# Minibinder mutants against Mth938-like domain-containing protein

The target is Mth938-like domain-containing protein.

Target sequence: MAVPKIDSYHFGMIVIDGRPYLRDVIIYPDRVEGKWWREEGHSVAPADVWEVLQSPPEVLVIGQGSAGRMEVPDETRQRLRQAGIEVIAEPTARACETYHRLCEKRRVVAALHLTC

Starting binder sequence: NKKLEKYKKQFKEEYESAKEFLNQKVPKEYKILAVKEFKKDFEYYEDKFKDLSKEELKELKKFHEKLVEELKKYFEENQ

Modelled complex:
């Protein structure tokens, strides 16, 4: 299977291809990065998605945490749009559903905040 | 300093989230892993702390170690 598959998501834990991740993750088409630490814990700055900007997908799905509290500032959204990336930002459970719907049809990256 | 207080706040928030995770109905193996991973977070993210002085880094490490001990106690008392 070429793209990672999300098996389940719980507050603070996501299982991807049978492996548990207990920290925020970025799912790329060919790998999972389990070490996503942002400059600000509840906000996504352009630096936090630098690798995405360097190799733009068609869609970046952003999981904003269980209650949707992680902000995606206008500056970050604008930089992503300028790179040709469609941004979908949702509470993380919904972001996982969106990833499932899109990941085999388009080139998708998912950046997921797992807690509040 | 502002950077030091920011990182302390981030670790405090991660600590609170870890406590919330430990309250969930998940297999005990994952709760043990969550405590272990939180303990490793300082070393795991050390490159992010390069903007701190040596004294600030020692203070952050000590702060994180206190949270690790509190999380371990919480896990043991709430089995």
């Amino acid at each position: 299977m070429a793209v990672p598959k999300i098996d389940s998501y719980h507050f603070g834990m996501i299982v991807i291809d049978g492996r548990p991740y207990l920290r925020d993750v970025i799912i790329y088409p060919d790998r999972v990065e389990g070490k996503w630490w942002r400059e600000e814990g509840h906000s996504v700055a352009p630096a936090d998605v630098w690798e995405v900007l360097q190799s733009p997908p068609e869609v970046l799905v952003i999981g904003q945490g269980s209650a949707g509290r992680m902000e995606v500032p206008d500056e970050t959204r604008q930089r992503l749009r300028q790179a040709g990336i469609e941004v979908i930002a949702e509470p993380t459970a919904r972001a996982c559903e969106t990833y499932h719907r899109l990941c085999e049809k388009r080139r998708v990256v998912a950046a997921l905040h797992l807690t509040c | 300093n502002k950077k030091l207080e920011k990182y302390k706040k981030q670790f405090k928030e991660e600590y609170e989230s870890a406590k919330e995770f430990l309250n969930q109905k998940v297999p005990k193996e994952y709760k043990i892993l969550a405590v272990k991973e939180f303990k490793k977070d300082f070393e795991y993210y050390e490159d992010k702390f390069k903007d701190l002085s040596k004294e600030e880094l020692k203070e952050l490490k000590k702060f994180h170690e206190k949270l690790v001990e509190e999380l371990k106690k919480y896990f043991e008392e709430n089995q």

All structures and outcomes here come from computed models of the interface, not from measurements.

## 1. Y45V

Should Y45V be made, recognition of the target is predicted to continue essentially unaltered. In the binder's second helix, Y45 lies against target R23, K35 and W37, and the smaller valine reaches only W37. Binder E37 and Y44 also lose packing against target R23, and E37 loses its salt bridge there. Hydrophobic contact with the tryptophan may be enough at this position. The starting design remains the best so far.

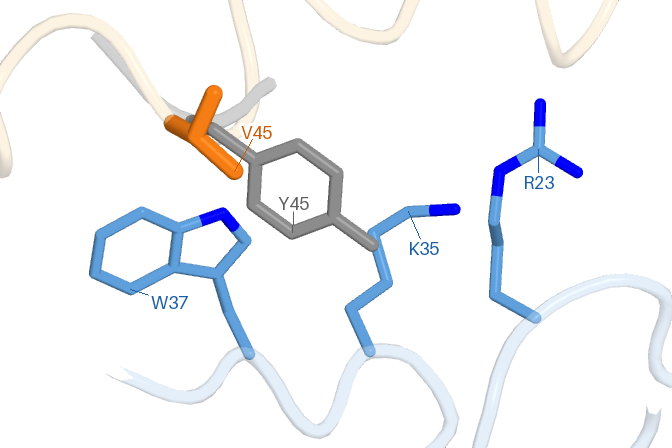
Y45V beside target R23, K35 and W37, with the old side chain in gray, the new one in orange and target residues in blue. The close-ups each come from a single predicted structure, whose polar contacts are dashed; a bond that most other predictions lack is treated as absent in the text.

## 2. F21H

With F21H, predicted binding comes out far weaker than for the best design so far, and the mutation is dropped. F21, in the binder's first helix, covers target G12, M13 and L22. Histidine cannot be placed reliably in the model, so its contacts are unknown. A smaller, polar ring is plausibly a poor match for this largely nonpolar patch.

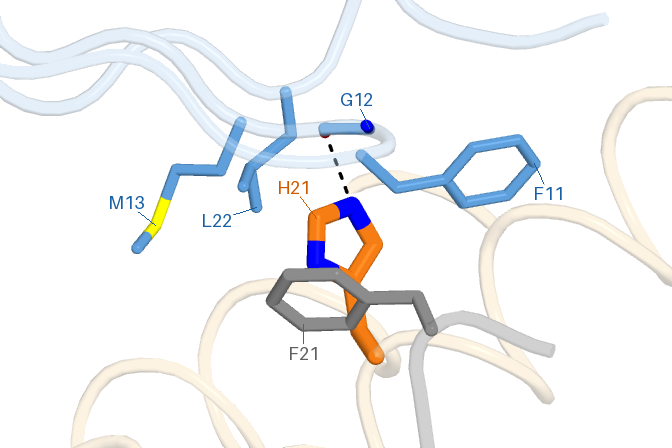
F21H with target F11, G12, M13 and L22.

## 3. F21T/L33M

The predicted annotation for F21T/L33M is strongly affinity-reducing. Threonine only grazes target F11 and G12, giving up the phenylalanine's packing. In helix 2, methionine keeps the leucine's contact with target L22 and adds P20. Binder V26 gains contact with target H10 and M13, while binder Q10 loses its hydrogen bond to target R38. The missing ring is the likelier cause, although the mutations are not separated. Neither is kept.

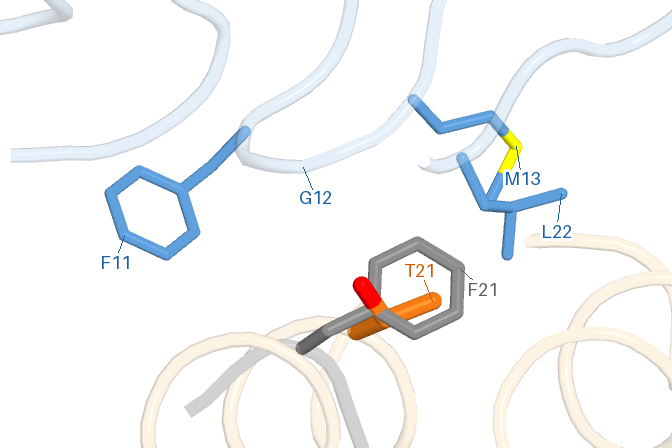
F21T with target F11, G12, M13 and L22.

## 4. E20S/K48M

Should E20S/K48M be made, recognition is expected to deteriorate, so the pair is set aside. Both positions keep their partners: binder residue 20 in helix 1 rests on target F11, and residue 48 in helix 2 on target W37. Binder V26 picks up target H10, and binder E37 stops packing against target R23. These small shifts do not clearly explain the decline.

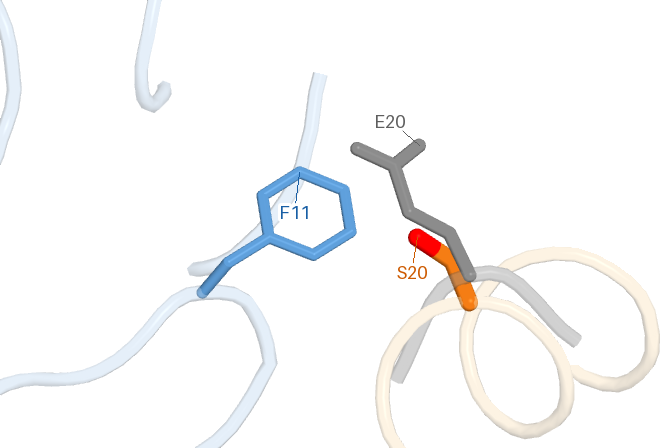
E20S next to target F11.

## 5. K6R/Y44K

With K6R/Y44K, modelled binding comes out about equal to that of the best design so far, which stays unchanged. In helix 1, arginine loses the lysine's hydrogen bond to the target E39 backbone. In helix 2, K44 gives up the tyrosine's contact with target R23, but holds on to target K35 and adds a hydrogen bond to the target G34 backbone. Binder E37 also lets go of target R23. The gains and losses may offset each other.

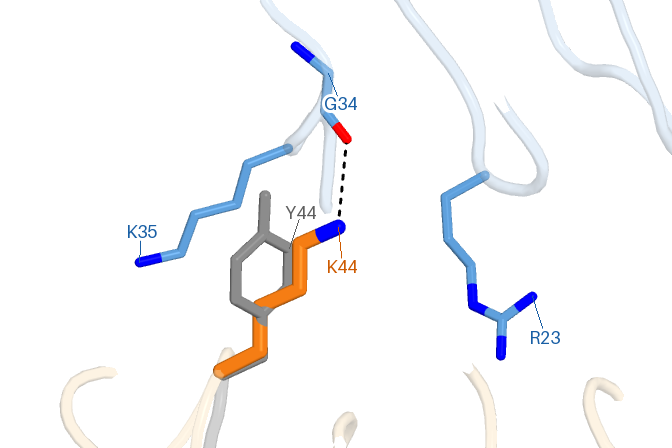
Y44K with target R23, G34 and K35.

## 6. A34K

The predicted annotation for A34K is strongly affinity-enhancing. The alanine in helix 2 scarcely reaches target L22, whereas lysine lies against that residue and hydrogen-bonds to its backbone. Lysine's long hydrocarbon stem and terminal amine probably suit a site that offers both a nonpolar surface and a backbone carbonyl. This mutant becomes the best design so far.

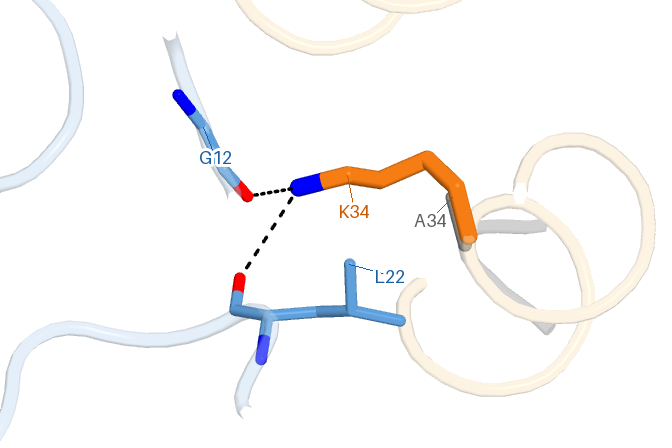
A34K with target G12 and L22.

## 7. K34T

Should K34T be made, recognition is predicted to deteriorate sharply. Threonine, like the earlier alanine, only brushes target L22 and makes no hydrogen bond to its backbone. Binder E37 and Y44 also lose contacts with target R23. Polarity alone seems insufficient here without the length to reach the target, and K34 stays.

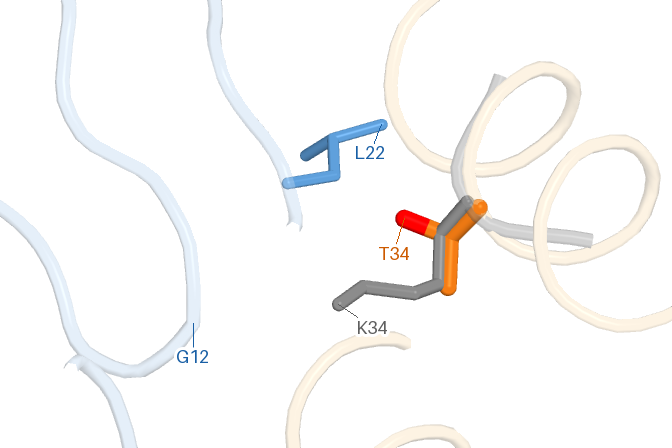
K34T with target G12 and L22.

## 8. F21W

With F21W, computed binding comes out far weaker than for the best design so far. Tryptophan covers target F11, G12 and M13 but misses L22. Binder Q24 loses its hydrogen bond to the target F11 backbone, and binder Y30 loses contact with target P20. The larger ring may unsettle its neighbours, suggesting that fit matters as well as aromatic character. F21 is retained.

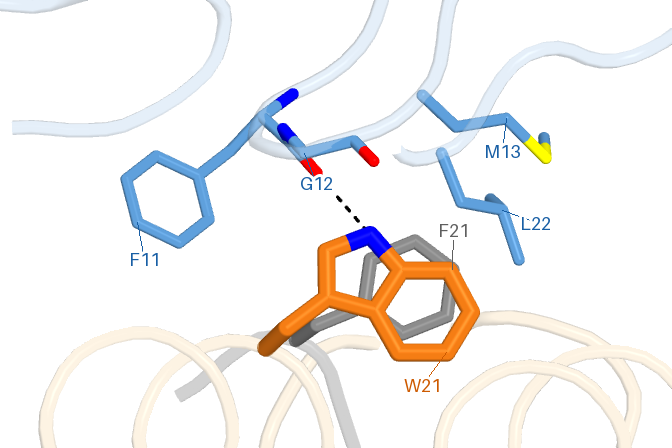
F21W with target F11, G12, M13 and L22.

## 9. Q10P

Q10P is annotated as affinity-reducing in the predictions and is not kept. From helix 1, glutamine leans on target W37 and hydrogen-bonds to the R38 backbone, while proline makes no lasting contact. The salt bridge from binder D47 to target K35 also goes, as does packing by binder Y45 on target R23 and binder F49 on target W37. Proline cannot donate a hydrogen bond and may also distort the helix.

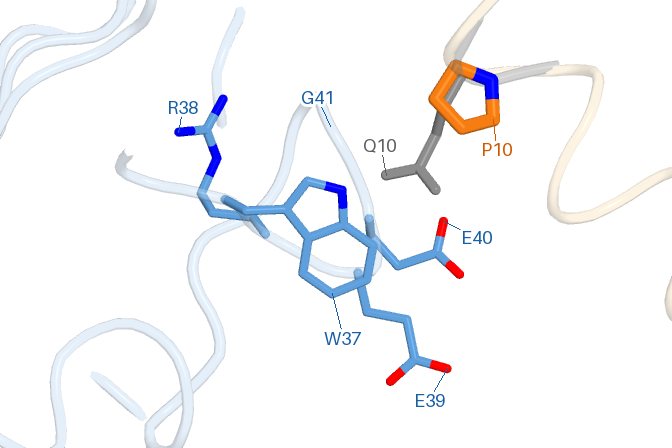
Q10P beside the target loop from W37 to G41.

## 10. K6P/L33F

Should K6P/L33F be made, recognition is expected to deteriorate greatly. Proline removes the hydrogen bond from binder K6 to the target E39 backbone, while phenylalanine sits against target L22 as leucine does. Proline could disrupt helix 1, or the bulkier ring could fit poorly, but this mutant cannot distinguish the two. Both mutations are discarded.

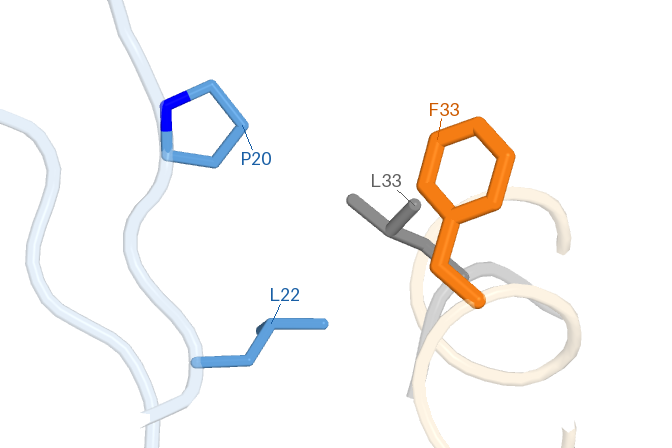
L33F with target P20 and L22.

## 11. S17G

With S17G, predicted binding comes out stronger than for the best design so far. Serine in helix 1 rests against target T115, whereas glycine only skims target F11 and T115. Elsewhere, binder F11 gains packing on target W37 and binder E13 on target H42, though binder Y30 loses target P20. Removing the side chain may let the helix settle closer, outweighing glycine's usual cost to helix stability. S17G is carried forward with A34K.

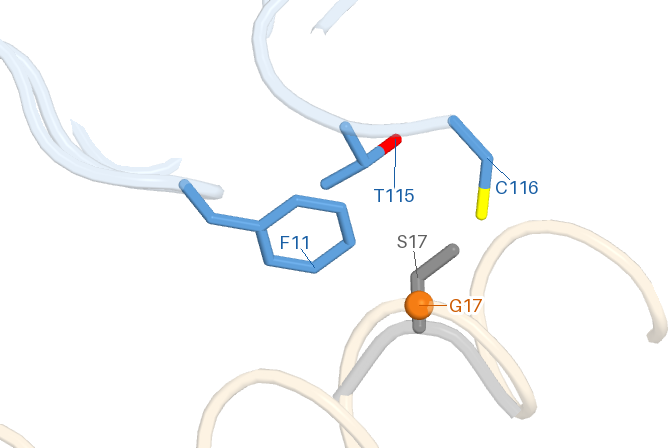
S17G with target F11, T115 and C116.

## 12. Q10L/E37D

The computed annotation for Q10L/E37D is strongly affinity-reducing. Leucine loses the glutamine's hold on target W37 and the R38 backbone. In helix 2, the shorter aspartate keeps contact with target L22 and the salt bridge to R23, but loses the packing and backbone hydrogen bond with that arginine. Binder F11, E13 and F21 also lose contacts. Either mutation could be responsible, and neither is kept.

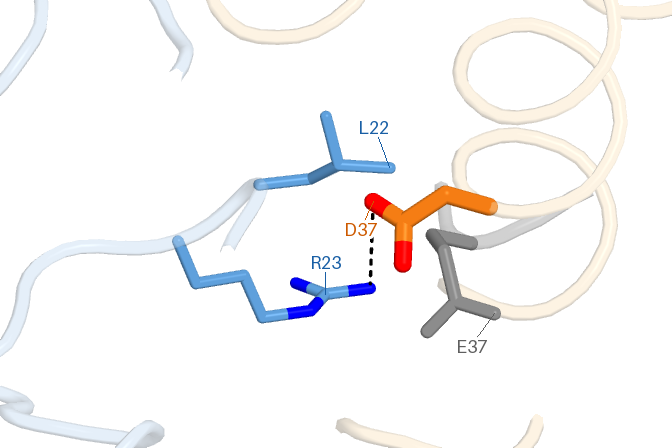
E37D with target L22 and R23.

## 13. Q10N/E14I

Should Q10N/E14I be made, recognition is predicted to improve. Asparagine stays against target W37 and extends the backbone hydrogen bonding from target R38 to E39 and G41. A helical turn away, isoleucine lightly touches target W37, where glutamate has no stable contact. Binder Y7 also meets that tryptophan, and binder K3 and K6 form salt bridges with target E39 and E40, respectively. Some contacts lapse, including the salt bridge from binder E37 to target R23.

The shorter amide appears to fit this loop well, although the gain cannot be assigned to either mutation alone. Both join the best design so far.

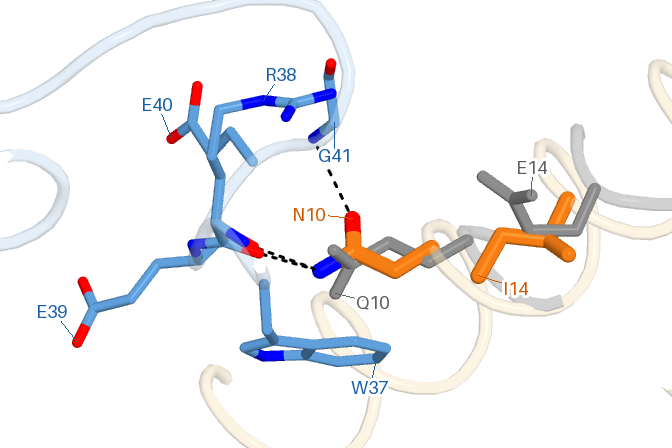
Q10N/E14I beside the target loop from W37 to G41.

## 14. Q24Y

With Q24Y, modelled binding comes out about equal to that of the best design so far. In the binder loop after helix 1, glutamine and tyrosine both lie against target F11, and binder K48 gains contact with target K35. An aromatic ring seems to add little to the existing packing, so Q24 stays.

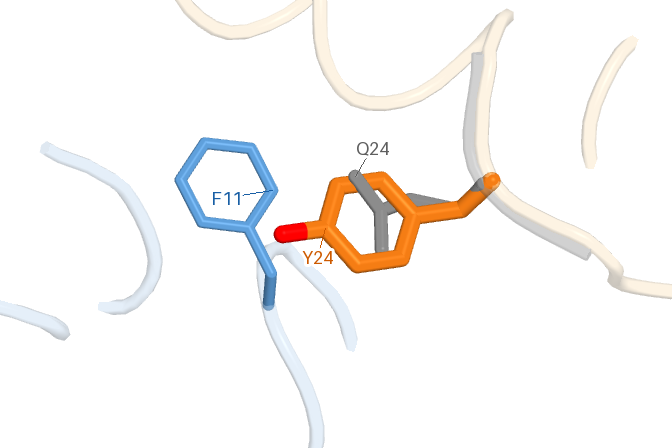
Q24Y next to target F11.

## 15. Y30L

The predicted annotation for Y30L is affinity-neutral. Tyrosine in helix 2 spans target M13 and P20, while leucine reaches only M13. Binder F21 loses its own contact with that methionine, but binder Q24 regains its hydrogen bond to the target F11 backbone. A smaller hydrophobic residue appears adequate here, though the mutation is not adopted.

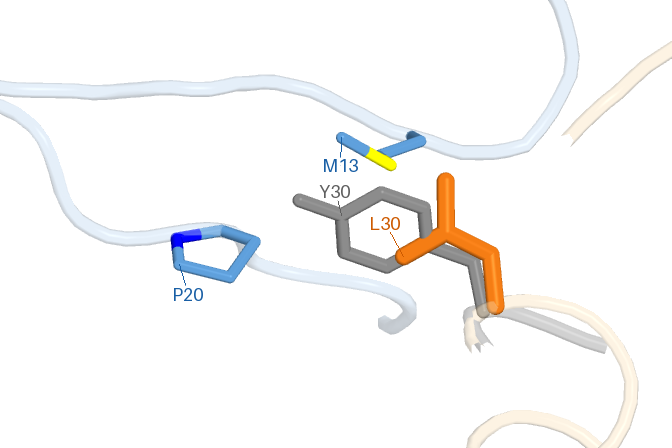
Y30L with target M13 and P20.

## 16. N10L

Should N10L be made, recognition is expected to deteriorate sharply. Leucine still lies against target W37, but its side chain cannot hydrogen-bond to the backbone of target R38, E39 or G41. Binder K3 loses its salt bridge, and binder K6 switches from target E40 to E39. Since leucine and asparagine are similar in size, the result points to the amide as the important feature. N10 is retained.

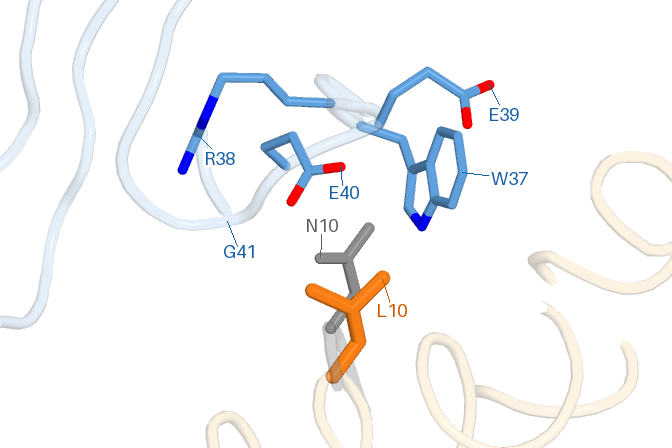
N10L beside the target loop from W37 to G41.

## 17. E13Q/E20A

With E13Q/E20A, computed binding comes out level with the best design so far, and the pair is not carried forward. In helix 1, glutamine preserves the glutamate's hydrogen bond to target H42, adding packing there and a bond to the target G41 backbone. Alanine at binder position 20 still touches target F11. Neither negative charge appears essential, though opposing effects could be cancelling.

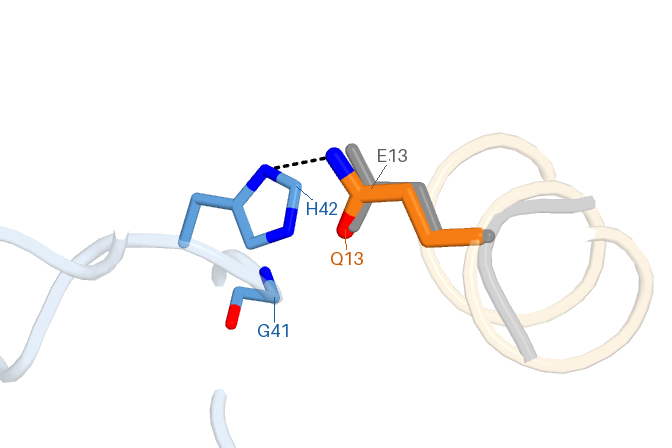
E13Q with target G41 and H42.

## 18. F21Q

F21Q is annotated as strongly affinity-reducing in the predictions. Glutamine keeps contact with target F11 and G12 and adds a hydrogen bond to the G12 backbone, but leaves M13. Binder K3, K6 and Y7 also lose contacts at the other end of the helix. A new polar bond apparently cannot replace the nonpolar ring, so F21 stays.

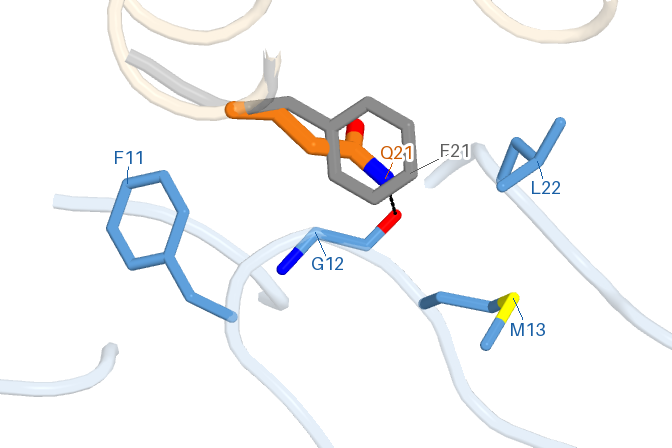
F21Q with target F11, G12, M13 and L22.

## 19. K6T

Should K6T be made, recognition is predicted to continue much as before. Lysine packs against target E40 and forms a salt bridge with it, whereas threonine makes only glancing contact with target E39 and E40. The charge pair seems to contribute little, as is common for salt bridges near solvent. The mutation is not kept.

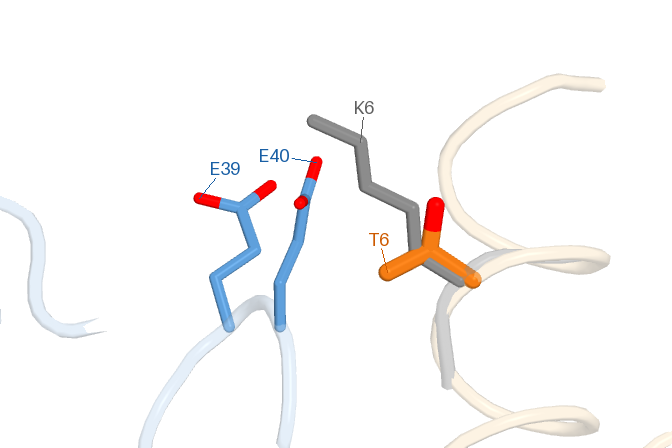
K6T with target E39 and E40.

## The final design

The best design overall carries Q10N/E14I/S17G/A34K. It is predicted to bind far better than the starting design, and its interface is modelled with confidence.

Final binder sequence: NKKLEKYKKNFKEIYEGAKEFLNQKVPKEYKILKVKEFKKDFEYYEDKFKDLSKEELKELKKFHEKLVEELKKYFEENQ

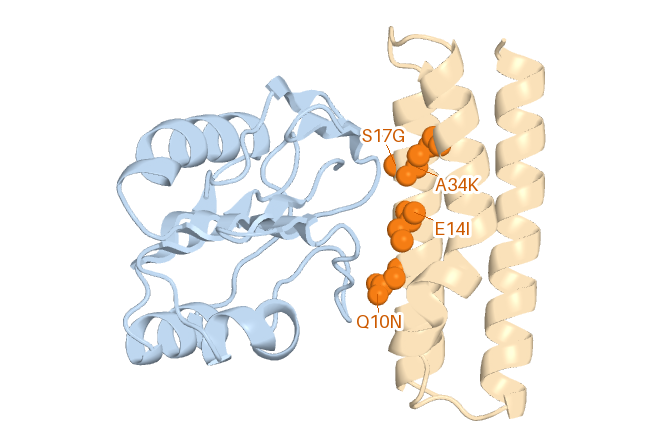
The final complex, with the target in pale blue, the binder in pale orange and the side chains that differ from the start as orange spheres.

## What this target wants from a binder

The predictions single out binder positions 10, 21 and 34. At 10 they favor an amide that can hydrogen-bond to the backbone of the target's R38 to G41 loop, with asparagine, tested alongside I14, doing best. At 21 they favor phenylalanine against target F11, G12 and M13. At 34 they favor lysine, which is long enough to pack against target L22 and bond to its backbone. Glycine is also preferred to serine at binder position 17, near target T115.

Around these positions, binder Y7, F11, Y45, K48 and F49 surround target W37, while binder E37, D41 and Y44 engage target R23. The models tolerate T6, Y24, L30 or V45 in the binder, each without a clear gain.

The predictions argue against smaller, more polar or bulkier replacements for binder F21, short side chains at 34, and leucine or proline at 10. K6P, L33F, L33M, E37D, E20S and K48M appear only in unfavorable pairs, so they call for caution, but their individual effects remain unknown.